The target is the dinitrogenase iron-molybdenum cofactor biosynthesis protein from a Candidatus Lokiarchaeota archaeon.

Target sequence: MRKIIAIPANGPDLSDTISEHFGHCNYYLGVQINEDQTFEKTFSIQNNGHTGCMEPVMNLINKSVTEVIVGGIGGRPYMGFIQLGIPLNQGIVGRTVRENVELFINGKLTPLKDASCGGDPTHTHN

Starting nanobody, numbered sequentially along the chain: QVQLQESGGGLVQAGGSLRLTCALSERPSSFILLGWFRQPPGKEREFVASLITIGDSLHYTDSVKGRFTISRDNAENTLYLQMNSLKTEDTAVYYCAAYRLIRGSRSGREDYWGQGTQVTVSS

Backbone model:
């Protein structure tokens, strides 16, 4: 079965690094993985600063995304993907989209089991 | 076989209202997500509204919040989109969609789409 992997990224190309954030990335890239384990970019969605946490999730559903690789993800979009049955995989920040897809294909990325909130611990003061 | 059919589209003046109907061949509660998407002329299909059936969680794209309402009727096997205060930028082919998970599959799901219904909003 073909897999379509979504990856939040800092630029529109496979050579760009993955984003540390799902909601505040510059782009969402789509990569199709073929049966022979070759892959190619199939879409690039520029992030225009949407205010809703679920809009990016639904846009990826619209693109038939089957799994996601993230550098980090907030609790609400995390729960959205879990509820919709879309597996999440922990990507390696500092590496390119291409490198992360290769790691995914080779079974080297860990499934994400909890939201990785990049939130500031001091936000709970108020 | 799951089938979805949209109806209720048409020509309407800006400021007007339309109600889209999606007839489903199964109960809406048998799906994990029900949604409306649209394809404006010359553009890619985009998200409009969704209902995640667990907890009846509703989500809308920002441009339609306060104007559009998604709802369902399980007894009639129907999904609705009530569209009020229509604008010319709402002109598009509207599609209903339904998803459910393949039992025992980590990433498998069944995606069902309707054929679309045209909505044209004139100034």
């Amino acid at each position: 079965m073909r897999k379509i992997i979504a990856i939040p990224a800092n630029g529109p190309d496979l050579s760009d690094t993955i984003s540390e954030h799902f909601g505040h990335c510059n782009y969402y890239l789509g990569v199709q993985i073929n049966e022979d384990q070759t892959f190619e970019k199939t879409f690039s969605i520029q992030n225009n600063g949407h205010t809703g946490c679920m809009e990016p999730v639904m846009n990826l559903i619209n693109k038939s995304v089957t799994e996601v690789i993230v550098g980090g993800i907030g609790g609400r979009p995390y729960m959205g993907f879990i509820q919709l049955g879309i597996p999440l995989n922990q990507g390696i920040v500092g590496r390119t989209v291409r490198e992360n897809v290769e790691l995914f294909i080779n079974g080297k990325l860990t499934p994400l089991k909890d939201a990785s909130c990049g939130g500031d611990p001091t936000h709970t003061h108020n | 076989q799951v089938q979805l059919q949209e109806s209720g589209g048409g020509l309407v003046q800006a400021g007007g209202s339309l109600r889209l109907t999606c007839a489903l061949s199964e109960r809406p509660s048998s799906f994990i997500l029900l949604g409306w998407f649209r394809q404006p002329p010359g553009k890619e299909r985009e998200f409009v509204a969704s209902l995640i059936t667990i907890g009846d969680s509703l989500h809308y794209t920002d441009s339609v919040k306060g104007r559009f309402t998604i709802s369902r009727d399980n007894a009639e096997n129907t999904l609705y989109l009530q569209m009020n205060s229509l604008k010319t930028e709402d002109t598009a082919v509207y599609y209903c969609a339904a998803y459910r998970l393949i039992r025992g599959s980590r990433s498998g799901r069944e995606d069902y789409w309707g054929q679309g219904t045209q909505v044209t909003v004139s100034s």

Nothing here is measured in a lab: every structure and every effect is a computed prediction.

Trial 1 makes I52->L in the binder's CDR2 and L101->V in CDR3, and the modelled interaction gets weaker than with the starting design, the first baseline. I52 rests against target M58 and L84, whereas leucine only grazes Q83. V101 keeps the contact with target G85 and adds L84, but binder S107 leaves target E67. The lost hydrophobic packing at 52 is a plausible cause.

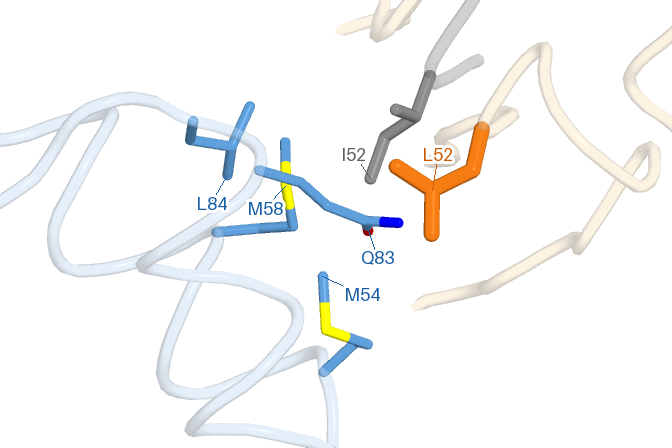
I52->L near target M54, M58, Q83 and L84, with the old side chain gray, the new one orange and target residues blue. Here and below, any dashes link polar atoms that lie close in one sampled model; the text follows the consensus of the predictions, so the two can differ.

Trial 2 combines I32->M in CDR1 with Y99->I in CDR3, and is predicted to be neutral. Residue 32 trades target L84 for Q83, while I99 meets target I61 as the tyrosine does. Other contacts gained and lost may cancel, including the loss of binder I52's packing. The baseline stays.

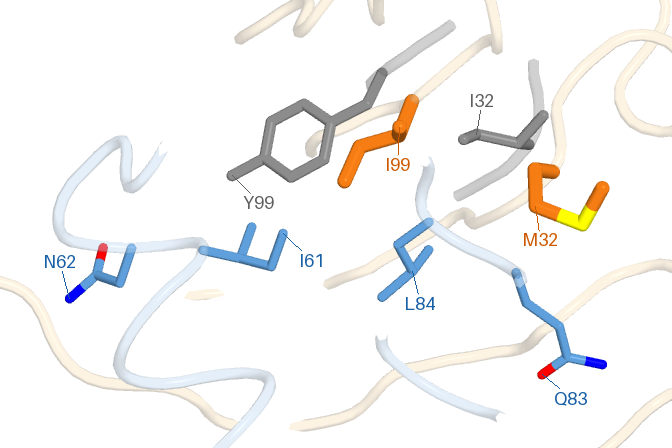
I32->M and Y99->I with target I61, N62, Q83 and L84.

With L33->R in CDR1 and Y99->R, predicted affinity falls sharply in trial 3. The variant has no reliable binding pose. In the baseline, L33 lies against target M58 and L84, and Y99 against I61, so placing two positive charges on this hydrophobic patch is probably costly.

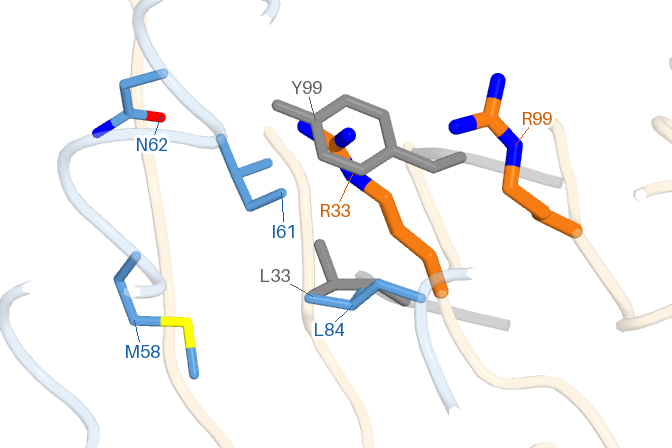
L33->R and Y99->R beside target M58, I61, N62 and L84.

Trial 4 pairs L101->S with R109->K, both in CDR3, and the predicted effect is strongly negative. The model cannot place the binder with confidence. Serine offers less surface to target G85 than leucine. Lysine keeps the charge but lacks arginine's guanidinium group, so it may not reproduce R109's hydrogen bond to the backbone of target V65.

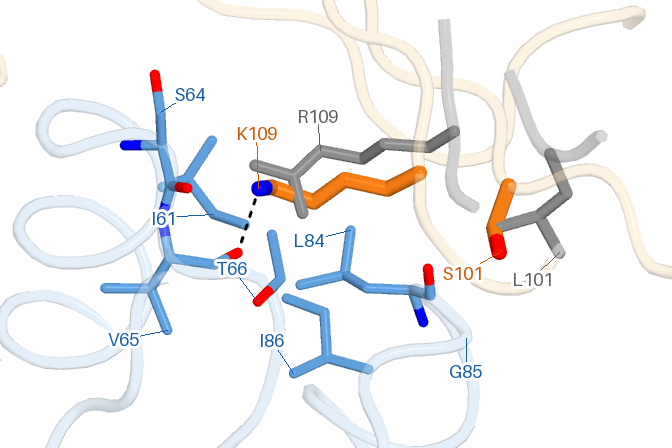
L101->S and R109->K near target S64, V65, L84 and G85.

In trial 5, L101->S comes with R109->I, and the modelled interaction gets much weaker. Again no dependable pose emerges. An isoleucine side chain cannot hydrogen bond to target V65, but since this trial and the last share S101, the serine could also account for both.

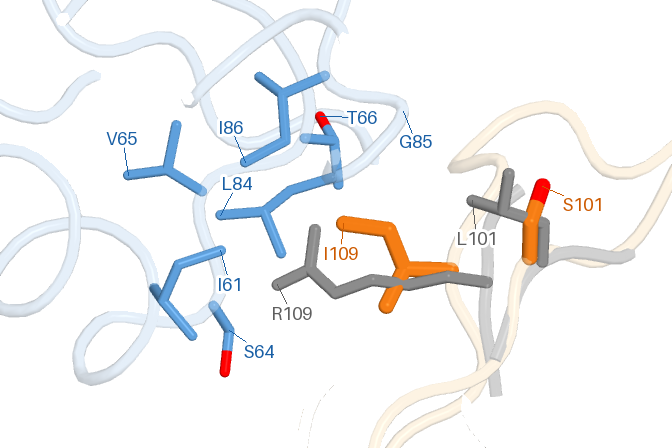
L101->S and R109->I near target V65 and G85, with the variant overlaid on the baseline pose.

Trial 6, L101->Y with R109->F, is predicted to be highly deleterious. The binding mode is uncertain. Tyrosine brings a bulky ring to the position beside target G85, and phenylalanine has no side-chain donor for the target V65 backbone. Avoiding serine at 101 does not rescue this variant lacking R109.

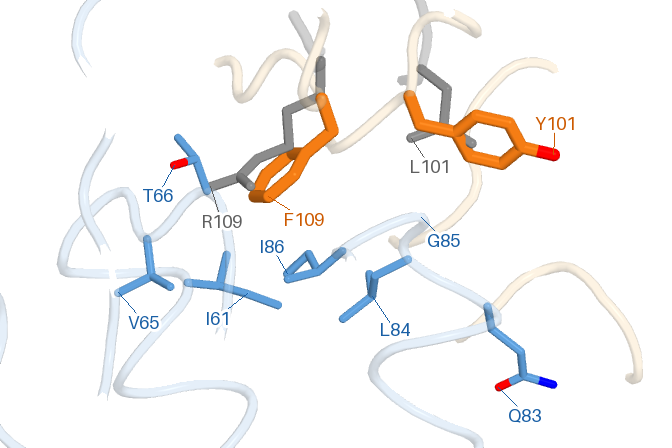
L101->Y and R109->F among target I61, V65, L84 and G85.

Predicted affinity with L33->T and R109->K falls steeply in trial 7. No trustworthy complex forms, even with L101 intact. Threonine is smaller and more polar than the leucine that covers target M58 and L84. The repeated losses suggest that R109 matters, although it is never replaced alone.

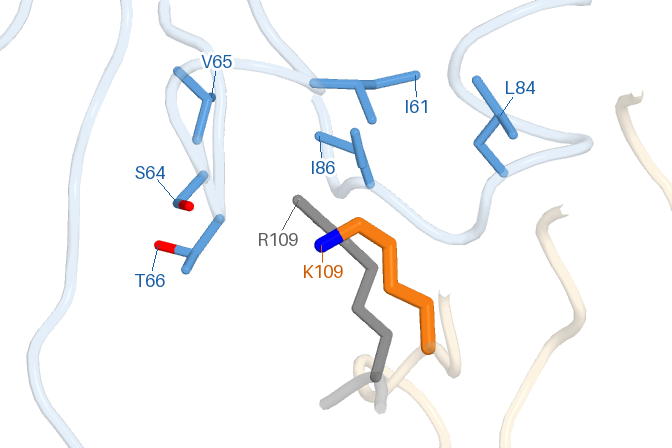
R109->K near target I61, S64, V65 and T66.

Trial 8 introduces S50->N in CDR2 and S107->D in CDR3, with a large negative predicted effect. The binder's placement is unresolved. Asparagine may crowd target M58, which S50 touches. S107 lies against target E67 and P87, where an aspartate would probably be repelled by the glutamate.

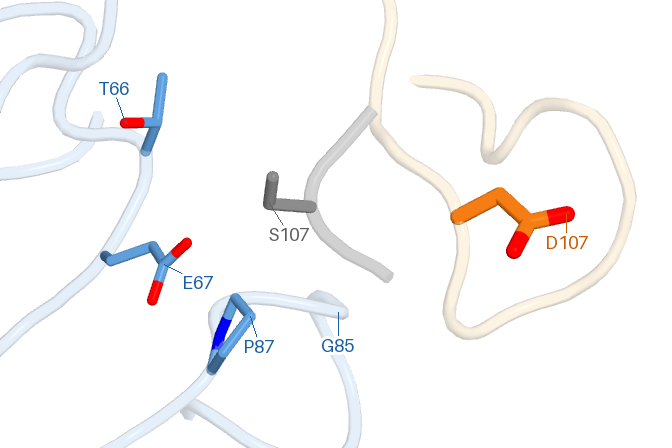
S107->D near target E67 and P87, with the variant superimposed on the baseline pose.

Trial 9 makes L101->R and D111->E in CDR3, and the modelled interaction gets stronger. R101 contacts target G85 just as leucine does, and neither acid at 111 has a steady partner. Binder I32, F37 and F47 pick up target Q83, M58 and E55, respectively, while I52 loses its packing and R106 its salt bridge to target E67. These contacts do not clearly explain the gain. Both substitutions enter the baseline.

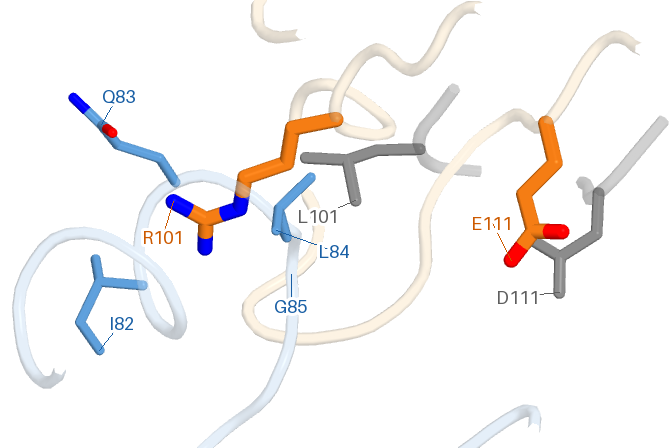
L101->R and D111->E, shown with target I82, Q83, L84 and G85.

L33->F and S107->G together are predicted to be beneficial in trial 10. F33 retains target M58 and L84 and also reaches I61, suggesting that the ring covers the hydrophobic patch more fully. G107 only brushes target T66, G85 and P87, where serine sits firmly against P87. Binder I52 regains target M58 and L84, while the three contacts added in trial 9 disappear. The pair is carried forward, with neither substitution's share isolated.

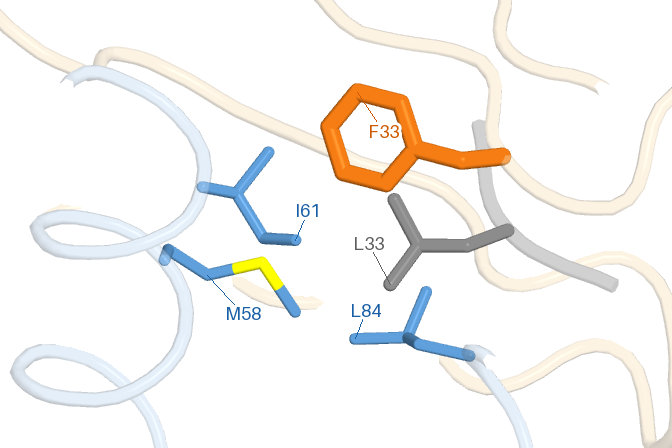
L33->F against target M58, I61 and L84.

In trial 11, S50->D and R106->M in CDR3 make predicted affinity fall a long way. The model finds no convincing pose. In this baseline, R106 lies along target E67 and P87, forms a salt bridge with E67 and hydrogen bonds to N89. Methionine cannot replace those polar links, and D50 puts a charge near hydrophobic target M58.

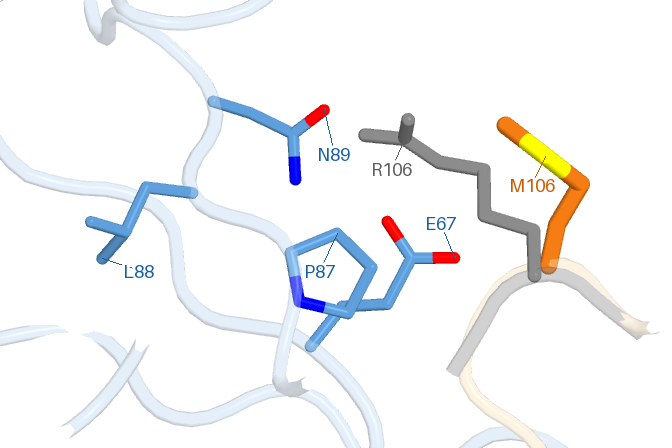
R106->M near target E67, P87 and N89, with the variant placed on the baseline pose.

For F33->D with R101->I, in trial 12, the predicted effect is strongly negative. The complex is too uncertain to yield contacts. Aspartate replaces the ring spanning target M58, I61 and L84 with a small charged group, a likely mismatch. Isoleucine also changes the shape and charge beside target G85, which may contribute.

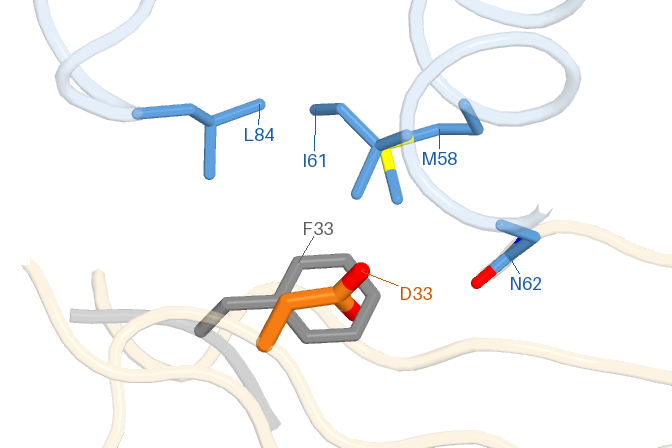
F33->D facing target M58, I61, N62 and L84.

Trial 13 combines Y99->F and S105->V in CDR3, and predicted affinity rises. F99 stays against target I61 but gives up the tyrosine's packing and backbone hydrogen bond with L84, so that bond appears dispensable. V105 settles against target M1, which serine hardly reaches, and this added hydrophobic contact may explain the gain. The variant becomes the baseline.

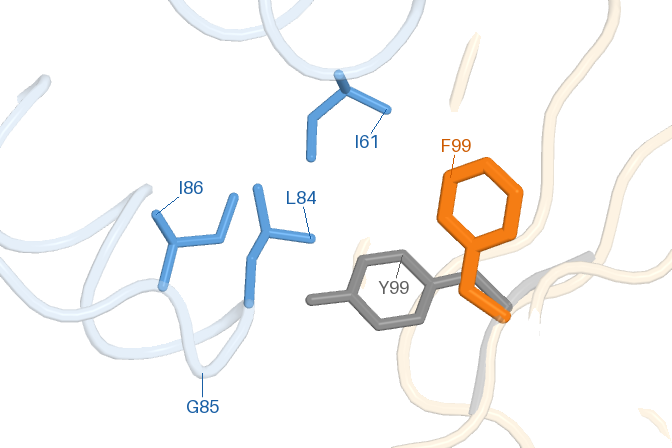
Y99->F next to target I61, L84, G85 and I86.

Trial 14, I54->V in CDR2 with G107->R, is predicted to be very deleterious. Either residue at 54 only skims target Q83. R107 presses on target P87 and binder R101 gains a hydrogen bond to the target I82 backbone, but V105 leaves target M1 and R106 loses its packing and salt bridge with target E67. The large side chain at 107 seems to displace its neighbors.

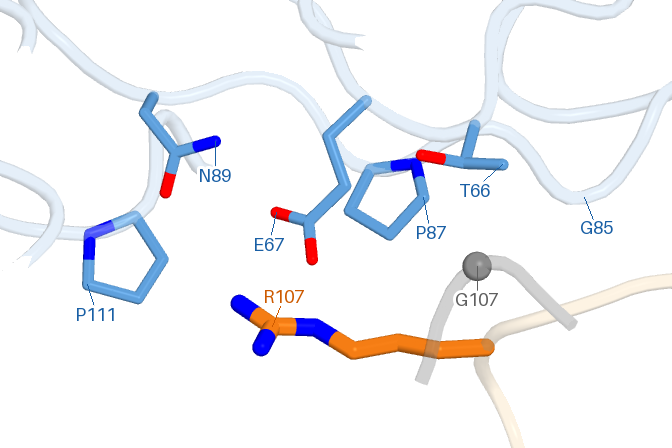
G107->R near target T66, E67, G85 and P87.

The modelled interaction gets weaker in trial 15, with H59->K in CDR2 and R101->Q. Histidine contacts target M54 and M58, whereas lysine keeps only M58. Glutamine makes just glancing contact with target G85, and binder F33 slips off target M58. Thinner packing at either site could be responsible.

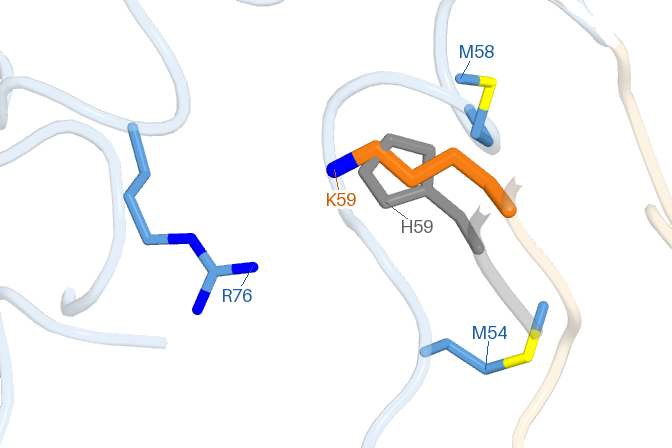
H59->K beside target M54, M58 and R76.

Trial 16 makes R106->F and G107->V, and predicted affinity falls heavily. F106 gives up target E67, P87 and N89 for a faint touch on G85. V107 meets target P87, and binder G108 forms a backbone hydrogen bond with target G85. However, binder F33, I52 and V105 lose target I61, L84 and M1, respectively, suggesting that the disturbance spreads beyond CDR3.

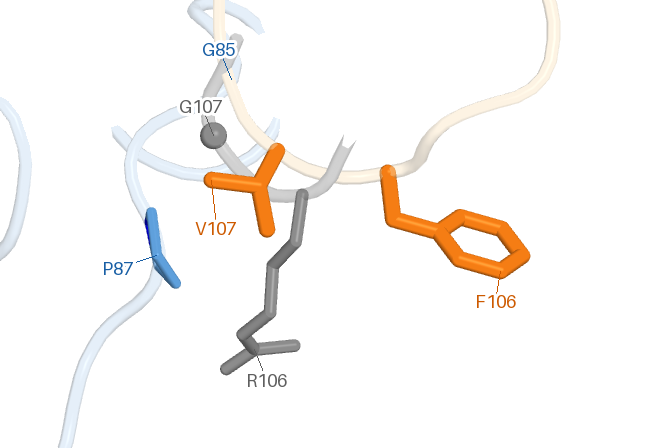
R106->F and G107->V near target G85 and P87, with the baseline binder overlaid on the new pose.

The best design overall comes from trial 13 and carries L33->F, Y99->F, L101->R, S105->V, S107->G and D111->E. Its interface is confidently modelled, and its predicted affinity is far above that of the start.

Final sequence: QVQLQESGGGLVQAGGSLRLTCALSERPSSFIFLGWFRQPPGKEREFVASLITIGDSLHYTDSVKGRFTISRDNAENTLYLQMNSLKTEDTAVYYCAAFRRIRGVRGGREEYWGQGTQVTVSS

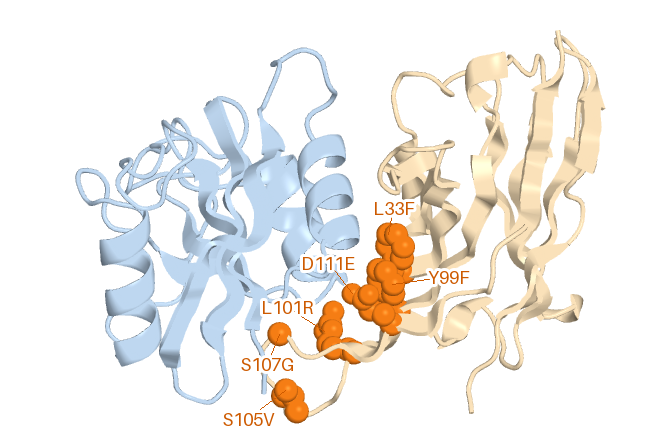
The final complex, with the target pale blue, the binder pale orange and the substituted side chains as orange spheres.

The predictions favor hydrophobic coverage of the target's helical M58, I61 and L84, supplied by binder F33, I52 and F99 with help from I32 and F47. They also favor keeping a small residue at binder position 50 and histidine at 59. The unchanged framework adds a salt bridge from E44 to target K63, and hydrogen bonds from R45 to target N62 and from T61 to target E55.

In CDR3, the favored pattern is R106 for target E67 and N89, R109 for the target V65 backbone, R101 beside target G85, and a small hydrophobe at 105 for target M1. Glycine at 107 probably leaves the loop room to fit, and E111 hydrogen bonds to target S64 in the final model. The predictions disfavor polar or charged residues at 33, larger or acidic ones at 50 and 107, and replacing R106 or R109. Every trial changes two residues, so each single-position preference remains an inference.